The site on the bacterial restriction endonuclease fold toxin 9 posed a problem of mixed chemistry. It consisted mostly of loops, in which glycines and charged side chains lay among aromatic rings, and a nanobody had to complement them all with one surface. All structures and outcomes described here were computed from models of the interface rather than measured.

Target sequence: MEIRWLIFYVIEPFKSGSILNYQIHKYIIRSKTYTKSSLKLGRQMHKQYMAHLHNPTKGRYKEYNEIPGIRPDFVDFNTGTIYELKPYNPRAIAQGKRQLKKYKRIFEQERGGKWKTVLHVY

Starting nanobody: QVQLQESGGGLVQAGGSLRLSCAVSGITSSIGPMYWYRQAPGKQRELVAIIFGGGGTNYADSAKGRFTISRDNTKNTVYLQMDNLKPEDTAVYYCNAFANPTSYWGQGTQVTVSS

This is the structural model for those sequences.
Amino acid sequence: MEIRWLIFYVIEPFKSGSILNYQIHKYIIRSKTYTKSSLKLGRQMHKQYMAHLHNPTKGRYKEYNEIPGIRPDFVDFNTGTIYELKPYNPRAIAQGKRQLKKYKRIFEQERGGKWKTVLHVY
Amino acid sequence: QVQLQESGGGLVQAGGSLRLSCAVSGITSSIGPMYWYRQAPGKQRELVAIIFGGGGTNYADSAKGRFTISRDNTKNTVYLQMDNLKPEDTAVYYCNAFANPTSYWGQGTQVTVSS
């Protein structure tokens, strides 16, 4: 497997003071094959995704389901950030960007303010 | 049993300042975003400012540069410092606190700005 550098980007980054963790999708360097979309692998990856950060008493929610019609993979009310996980392939990445744009619009309508979005890949 | 108590409203001349406060009590869970809204007579309620639990803020265009939202998480209290007030800022100002999944509203405090 030959290593090649890839650049990813956060779909709709927002200011939260200085941009400290901006780099997750800004500059990720890998040289591997795309991840095929798979129900089995997808369920495995989503089960673990940010699970250790789930803490409603701290305003952090895995698989947030309080808004009808959407279920973001993770929401952090302390930072106003919506997260989604997709396999690393062009079609899934495009779908993830579209989903996050929809979630941002709905959260801004339902909760007010400007919300940030982050796309993670596996 | 959840209570939001707004204070600091009143009558002020144009160009003046007011500081609104809103204390939240009776909530046992974490409060996320806190908000100030306002509603002028015959108008729809509009968002003025939001402050997230981590301190990030957003402002309506009408408030930018004149109003400052802040919070004290140890007191579950949100503030709105309003400077350079204009007659068009006259409204009932409402505090809102979001503690997932519920939003809680205060009764409002009247702000009246005379010319």

Numbering runs sequentially along each chain, without an antibody scheme. Each variant was made from the incumbent, the best design up to that point, and its edits were kept only if it became the new incumbent.

F52P was predicted to bind more weakly than the incumbent. In CDR2, Phe52 had rested against target Gly80 and Trp115, whereas the variant could not be placed reliably. Proline removes the aromatic surface and constrains the backbone, and either change could have been responsible.

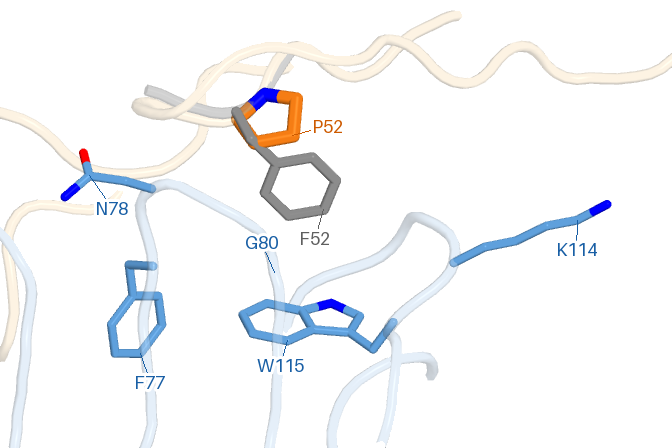
F52P laid onto the earlier pose, with the old side chain gray, the new one orange, and target residues including Gly80 and Trp115 blue. Each close-up shows one of several predicted models, with close polar atoms joined by dashes; only those that persist from model to model count as bonds in the text.

Against the target, the F98W variant was predicted to perform worse than the incumbent. Phe98 of CDR3 had packed against target Phe77 and Arg111. No dependable pose emerged with tryptophan, suggesting that its larger ring fitted that space poorly.

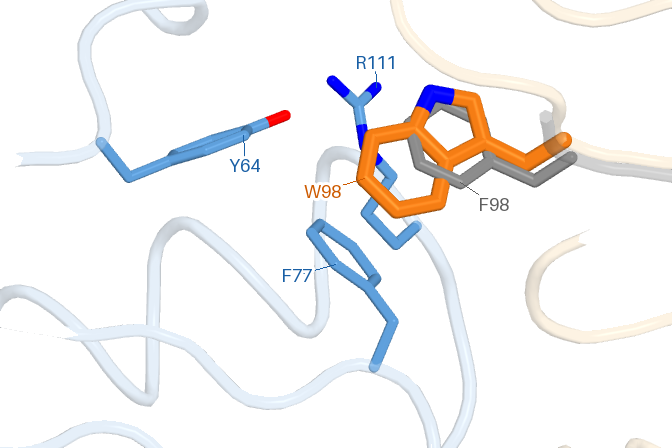
F98W laid onto the earlier pose, beside target Tyr64, Phe77 and Arg111.

The set G32V/G54Y/P101H underperformed the incumbent in the models. Gly32 of CDR1 had grazed target Phe77, Gly54 of CDR2 had shared a backbone hydrogen bond with target Asn78, and Pro101 of CDR3 had met target Glu66. The pose became uncertain. Replacing glycines can strain a loop, but no single edit could be blamed.

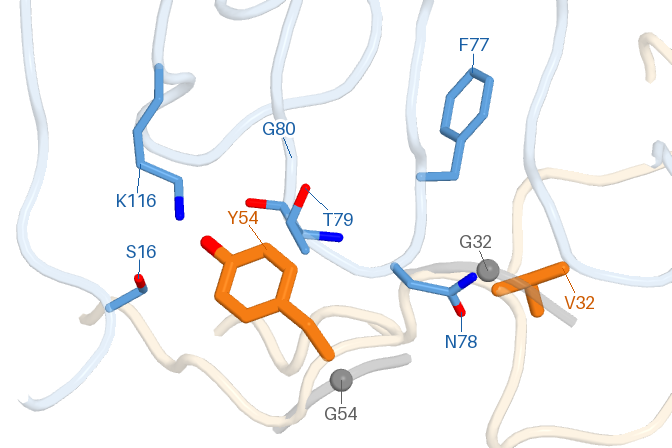
G54Y and G32V laid onto the earlier pose, near target Phe77, Asn78 and Thr79.

With S30D/Y35L/G53P on the binder, predicted binding went down. In CDR1, Ser30 had lain against target Thr57 and Lys58, while Tyr35 had contacted target Arg111 and Gly112 and hydrogen-bonded to the Arg111 backbone. Gly53 of CDR2 had only brushed target Phe77 and Asn78. Leucine cannot supply tyrosine's hydrogen bond, although the combined edits and an unreliable pose left the cause open.

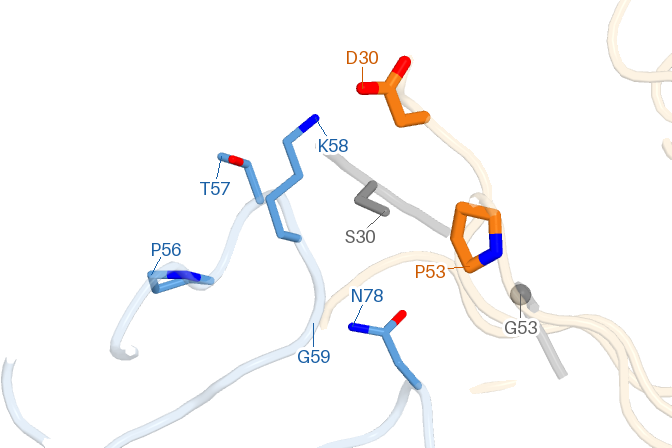
S30D and G53P with target Thr57, Lys58 and Asn78.

If S30P/G53L/P101A was introduced, recognition of the target was expected to deteriorate. These edits altered all three CDRs, including the contacts with target Thr57, Lys58 and Glu66, and gave no trustworthy pose. Adding one proline while removing another and a glycine may have changed the loops' preferred shapes.

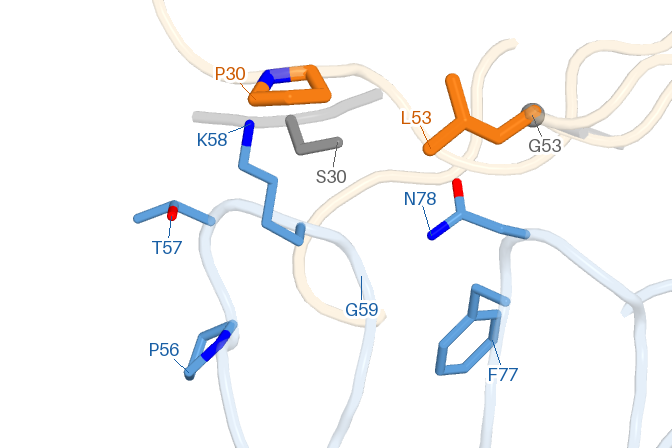
S30P and G53L laid onto the earlier pose, near target Thr57, Lys58, Phe77 and Asn78.

Following S30P/P33I/T102Q, computed binding was reduced. Besides changing Ser30, the variant replaced CDR1 Pro33, which had leaned on target Phe77, and CDR3 Thr102, which had no lasting contact. Moving a proline within CDR1 may have reshaped it, but the complex was too uncertain to tell.

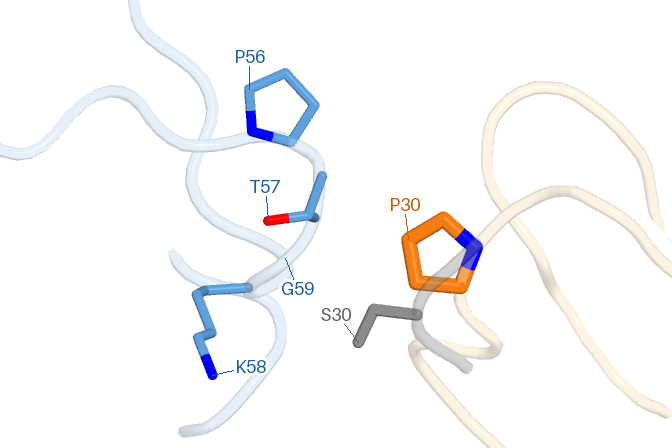
S30P beside target Pro56 through Gly59.

S30I alone gave weaker predicted binding than the incumbent. It put a branched hydrophobic group where serine had met target Thr57 and Lys58, and no clear pose resulted. This polar loop may accommodate a small neighbor more readily.

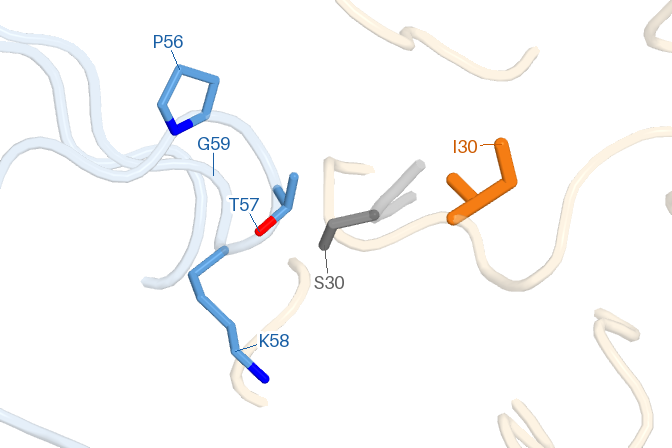
S30I beside target Thr57 and Lys58.

Against the target, the I50Q variant was predicted to perform far better and became the incumbent. In CDR2, Gln50 preserved isoleucine's packing against target Gly113 and added a hydrogen bond to the backbone of target Lys114. Binder Asn58 gave up its own bond to that backbone and its Gly113 contact. Binder Pro33 gained contact with target Trp115, while Tyr35 ceased packing against target Arg111. An amide probably suited this glycine-rich loop because it could pair with accessible backbone groups, which a hydrocarbon cannot do.

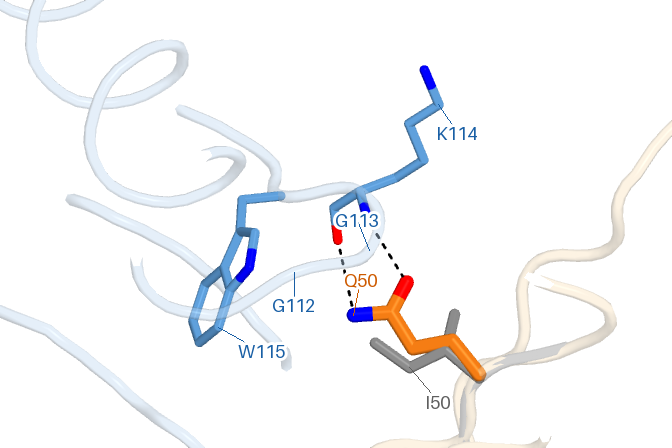
I50Q, with the old binder laid onto the new pose, near target Gly113, Lys114 and Trp115.

F98W, now in the Gln50 background, underperformed the incumbent by a wide computed margin. Phenylalanine's packing against target Phe77 and Arg111 again gave way to an unresolved pose, reinforcing the inference that tryptophan was too bulky.

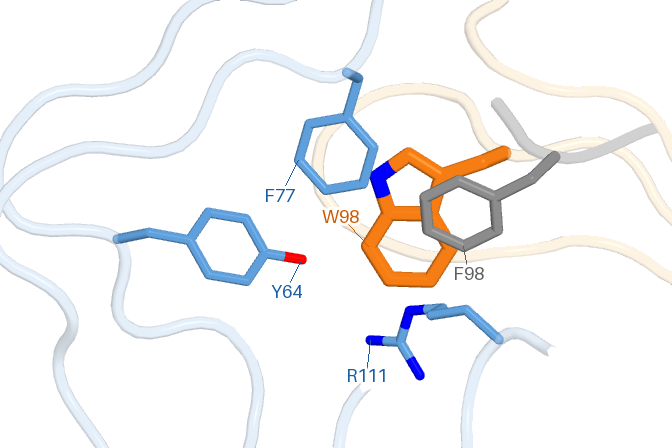
F98W with target Tyr64, Phe77 and Arg111.

With Y35Q/Q50E/F98Y on the binder, predicted binding fell sharply. The edits replaced the side chains bonded to the target backbone at Arg111 and Lys114 and added a hydroxyl to the ring beside target Phe77. No reliable pose remained. Glutamate lacks glutamine's hydrogen-bond donor, which was one possible cause among several.

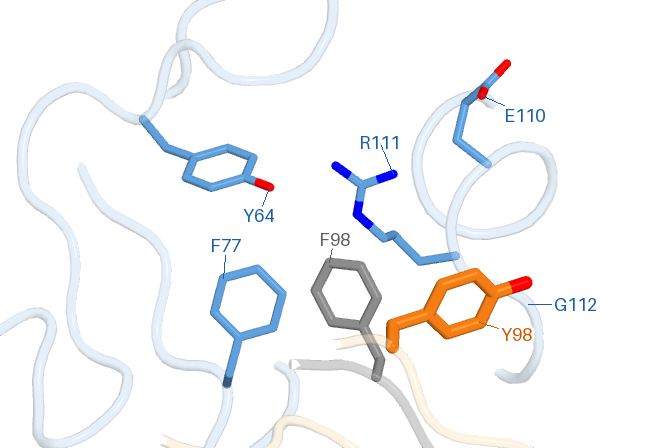
F98Y laid onto the earlier pose, near target Phe77, Glu110 and Arg111.

Once G53R was made, recognition was expected to improve, and this variant became the incumbent. Where glycine had only skimmed the surface, Arg53 packed against target Asn78, and Asn100 of CDR3 gained contact with target Phe77. No salt bridge appeared, so added packing was a likelier explanation than charge pairing.

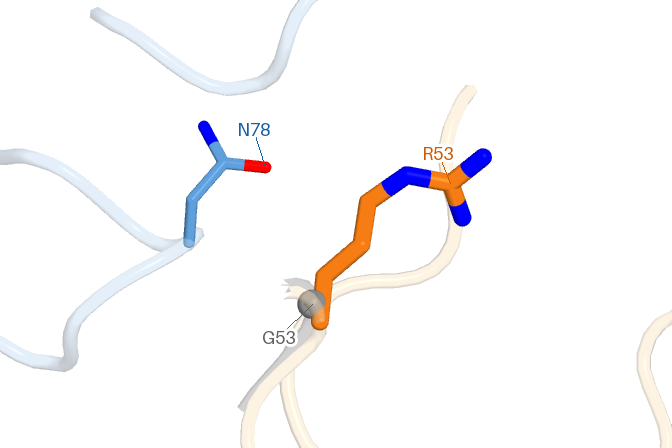
G53R beside target Asn78.

Following F98L, modelled binding was essentially unaltered, and the incumbent kept Phe98. Leucine maintained the contacts with target Phe77 and Arg111 and also reached Trp115, while binder Phe52 picked up target Asn78. The position seemed to need a hydrophobic group of suitable size, aromatic or otherwise.

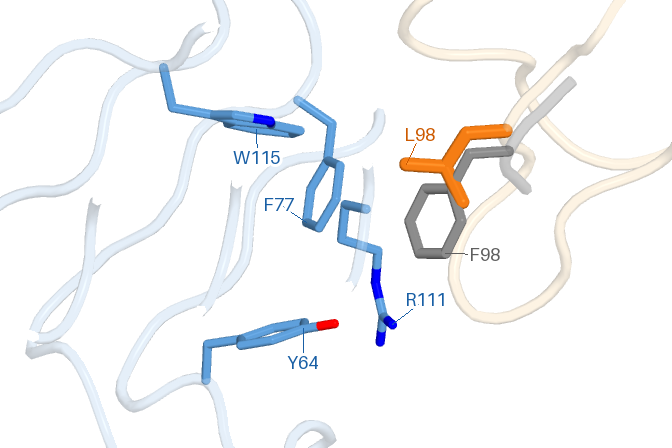
F98L with target Phe77, Arg111 and Trp115.

F52Q/G54T/P101H was far weaker than the incumbent in predicted binding. Binder Phe52 had covered target Thr79, Gly80 and Trp115, with Gly54 bonded to target Asn78 and Pro101 against target Glu66. The variant had no settled placement. Loss of the ring would agree with the F52P result, but the other edits could have contributed.

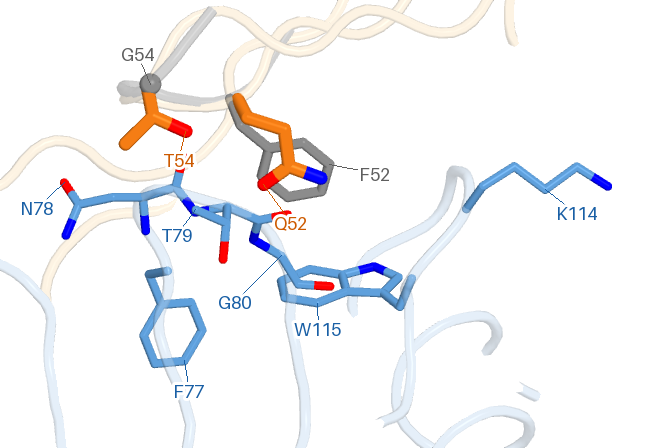
F52Q and G54T laid onto the earlier pose, near target Asn78, Gly80 and Trp115.

Against the target, the P101Q variant was predicted to perform far worse than the incumbent. Proline had rested on target Glu66, but the binder now adopted a different pose, in which Gln101 contacted target Thr35 and Lys36 and hydrogen-bonded to the Lys36 backbone. Proline's rigidity may have held CDR3 in a shape suited to the original site.

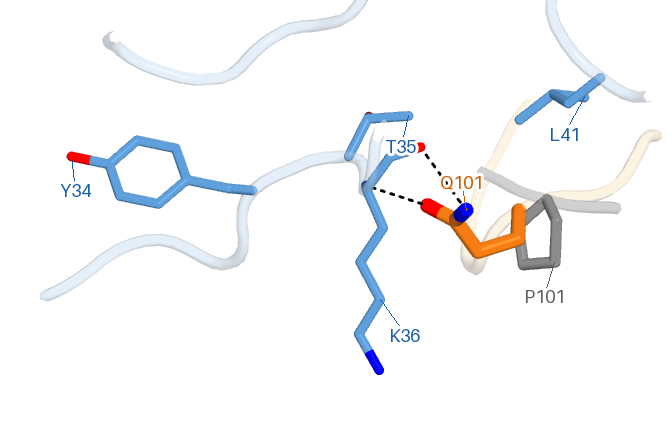
P101Q, with the old binder laid onto the new pose, near target Thr35 and Lys36.

The reversion Q50I greatly underperformed the incumbent in the models. It removed the amide bonded to the backbone of target Lys114 and left the pose in doubt, supporting a role for that hydrogen bond even with Arg53 present.

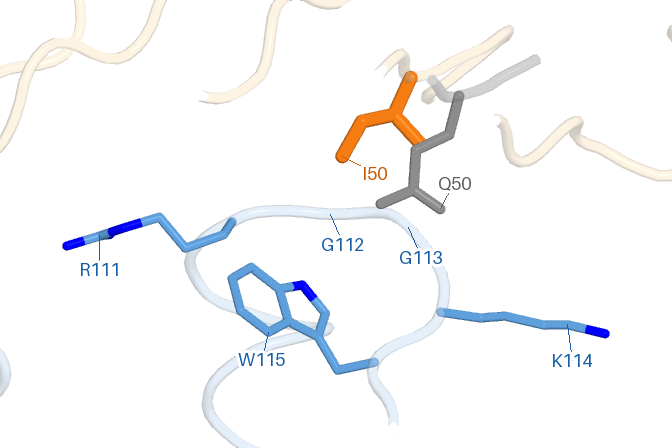
Q50I beside target Gly113 and Lys114.

With Y35R on the binder, predicted binding dropped steeply. Like tyrosine in the incumbent, arginine hydrogen-bonded to the backbone of target Arg111 and Gly112 and packed against Gly112, so the local contacts did not explain the result. Elsewhere, binder Pro33 lost target Trp115 and binder Pro101 lost target Glu66, perhaps reflecting a less snug overall fit.

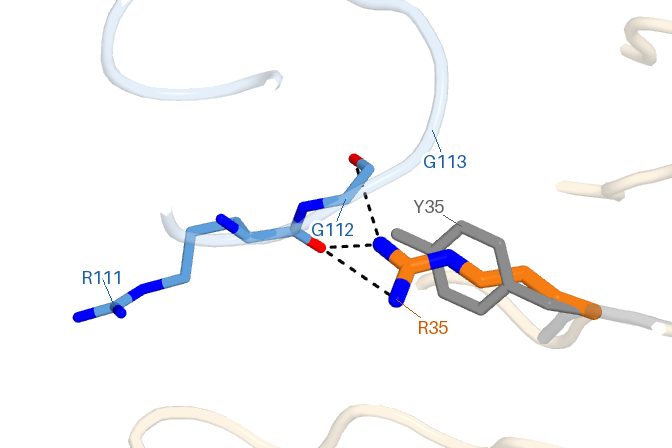
Y35R, with the old binder laid onto the new pose, near target Arg111 and Gly112.

If F98Y was made alone, recognition was expected to deteriorate severely. The edit added only a hydroxyl to the ring that had met target Phe77 and Arg111, yet no credible pose survived. Given the tolerance of leucine and the losses with tryptophan, this space appeared to disfavor extra size or polarity.

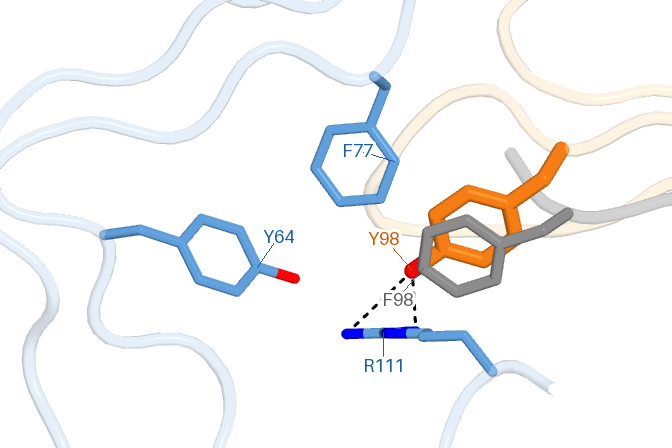
F98Y with target Tyr64, Phe77 and Arg111.

Following S30A/R53P/T102R, computed binding was enhanced, and the variant became the incumbent. Ala30 lightly touched target Pro56 through Gly59, Pro53 retained the packing against target Asn78, and Arg102, like threonine, found no consistent partner. Binder Asn100 lost its contact with target Phe77. These contacts did not account for the gain, and no edit could be credited alone. Proline may have stiffened CDR2 favorably here, although it had also appeared in the weaker S30D/Y35L/G53P variant.

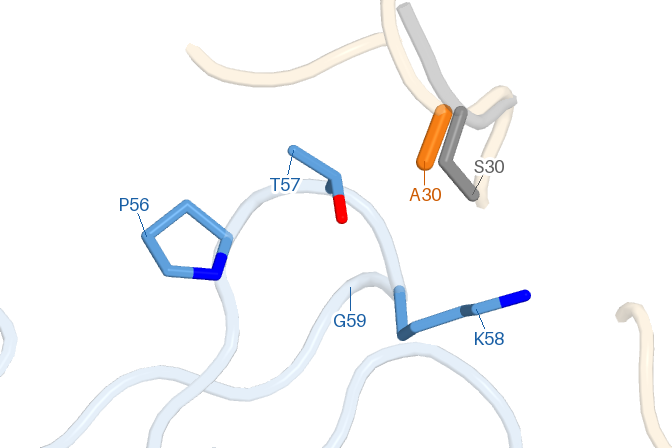
S30A beside target Pro56 through Gly59.

This last variant was the best overall. It carried S30A/I50Q/G53P/T102R relative to the starting nanobody and was predicted to bind far better, with a confidently modelled interface.

Final nanobody: QVQLQESGGGLVQAGGSLRLSCAVSGITSAIGPMYWYRQAPGKQRELVAQIFPGGGTNYADSAKGRFTISRDNTKNTVYLQMDNLKPEDTAVYYCNAFANPRSYWGQGTQVTVSS

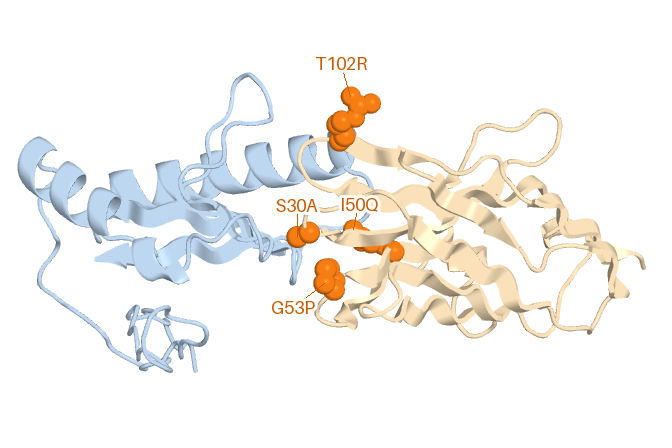
The final complex, with the target pale blue, the binder pale orange and side chains that differ from the start as orange spheres.

Overall, the predictions favored a binder that hydrogen-bonded to the target's loop backbone while covering the nearby aromatic residues. The clearest preference was for glutamine at binder position 50, facing the backbone of target Lys114, accompanied by Tyr35 at target Arg111 and Gly112. Hydrophobic packing came from binder Phe52 and Pro33 against target Trp115, and from phenylalanine or leucine at position 98 against target Phe77 and Arg111. Target Asn78 was met by the backbone of binder Gly54 and a side chain at position 53, either arginine or, in the final combination, proline. In CDR3, Pro101 rested on target Glu66, and Asn100, which was never edited, hydrogen-bonded to target Tyr61 and Tyr64.

On the binder, the models disfavored isoleucine at 30 or 50, arginine at 35, proline at 52, tryptophan or tyrosine at 98, and glutamine at 101. Replacements of Gly54 also fared poorly, but were seen only alongside other edits.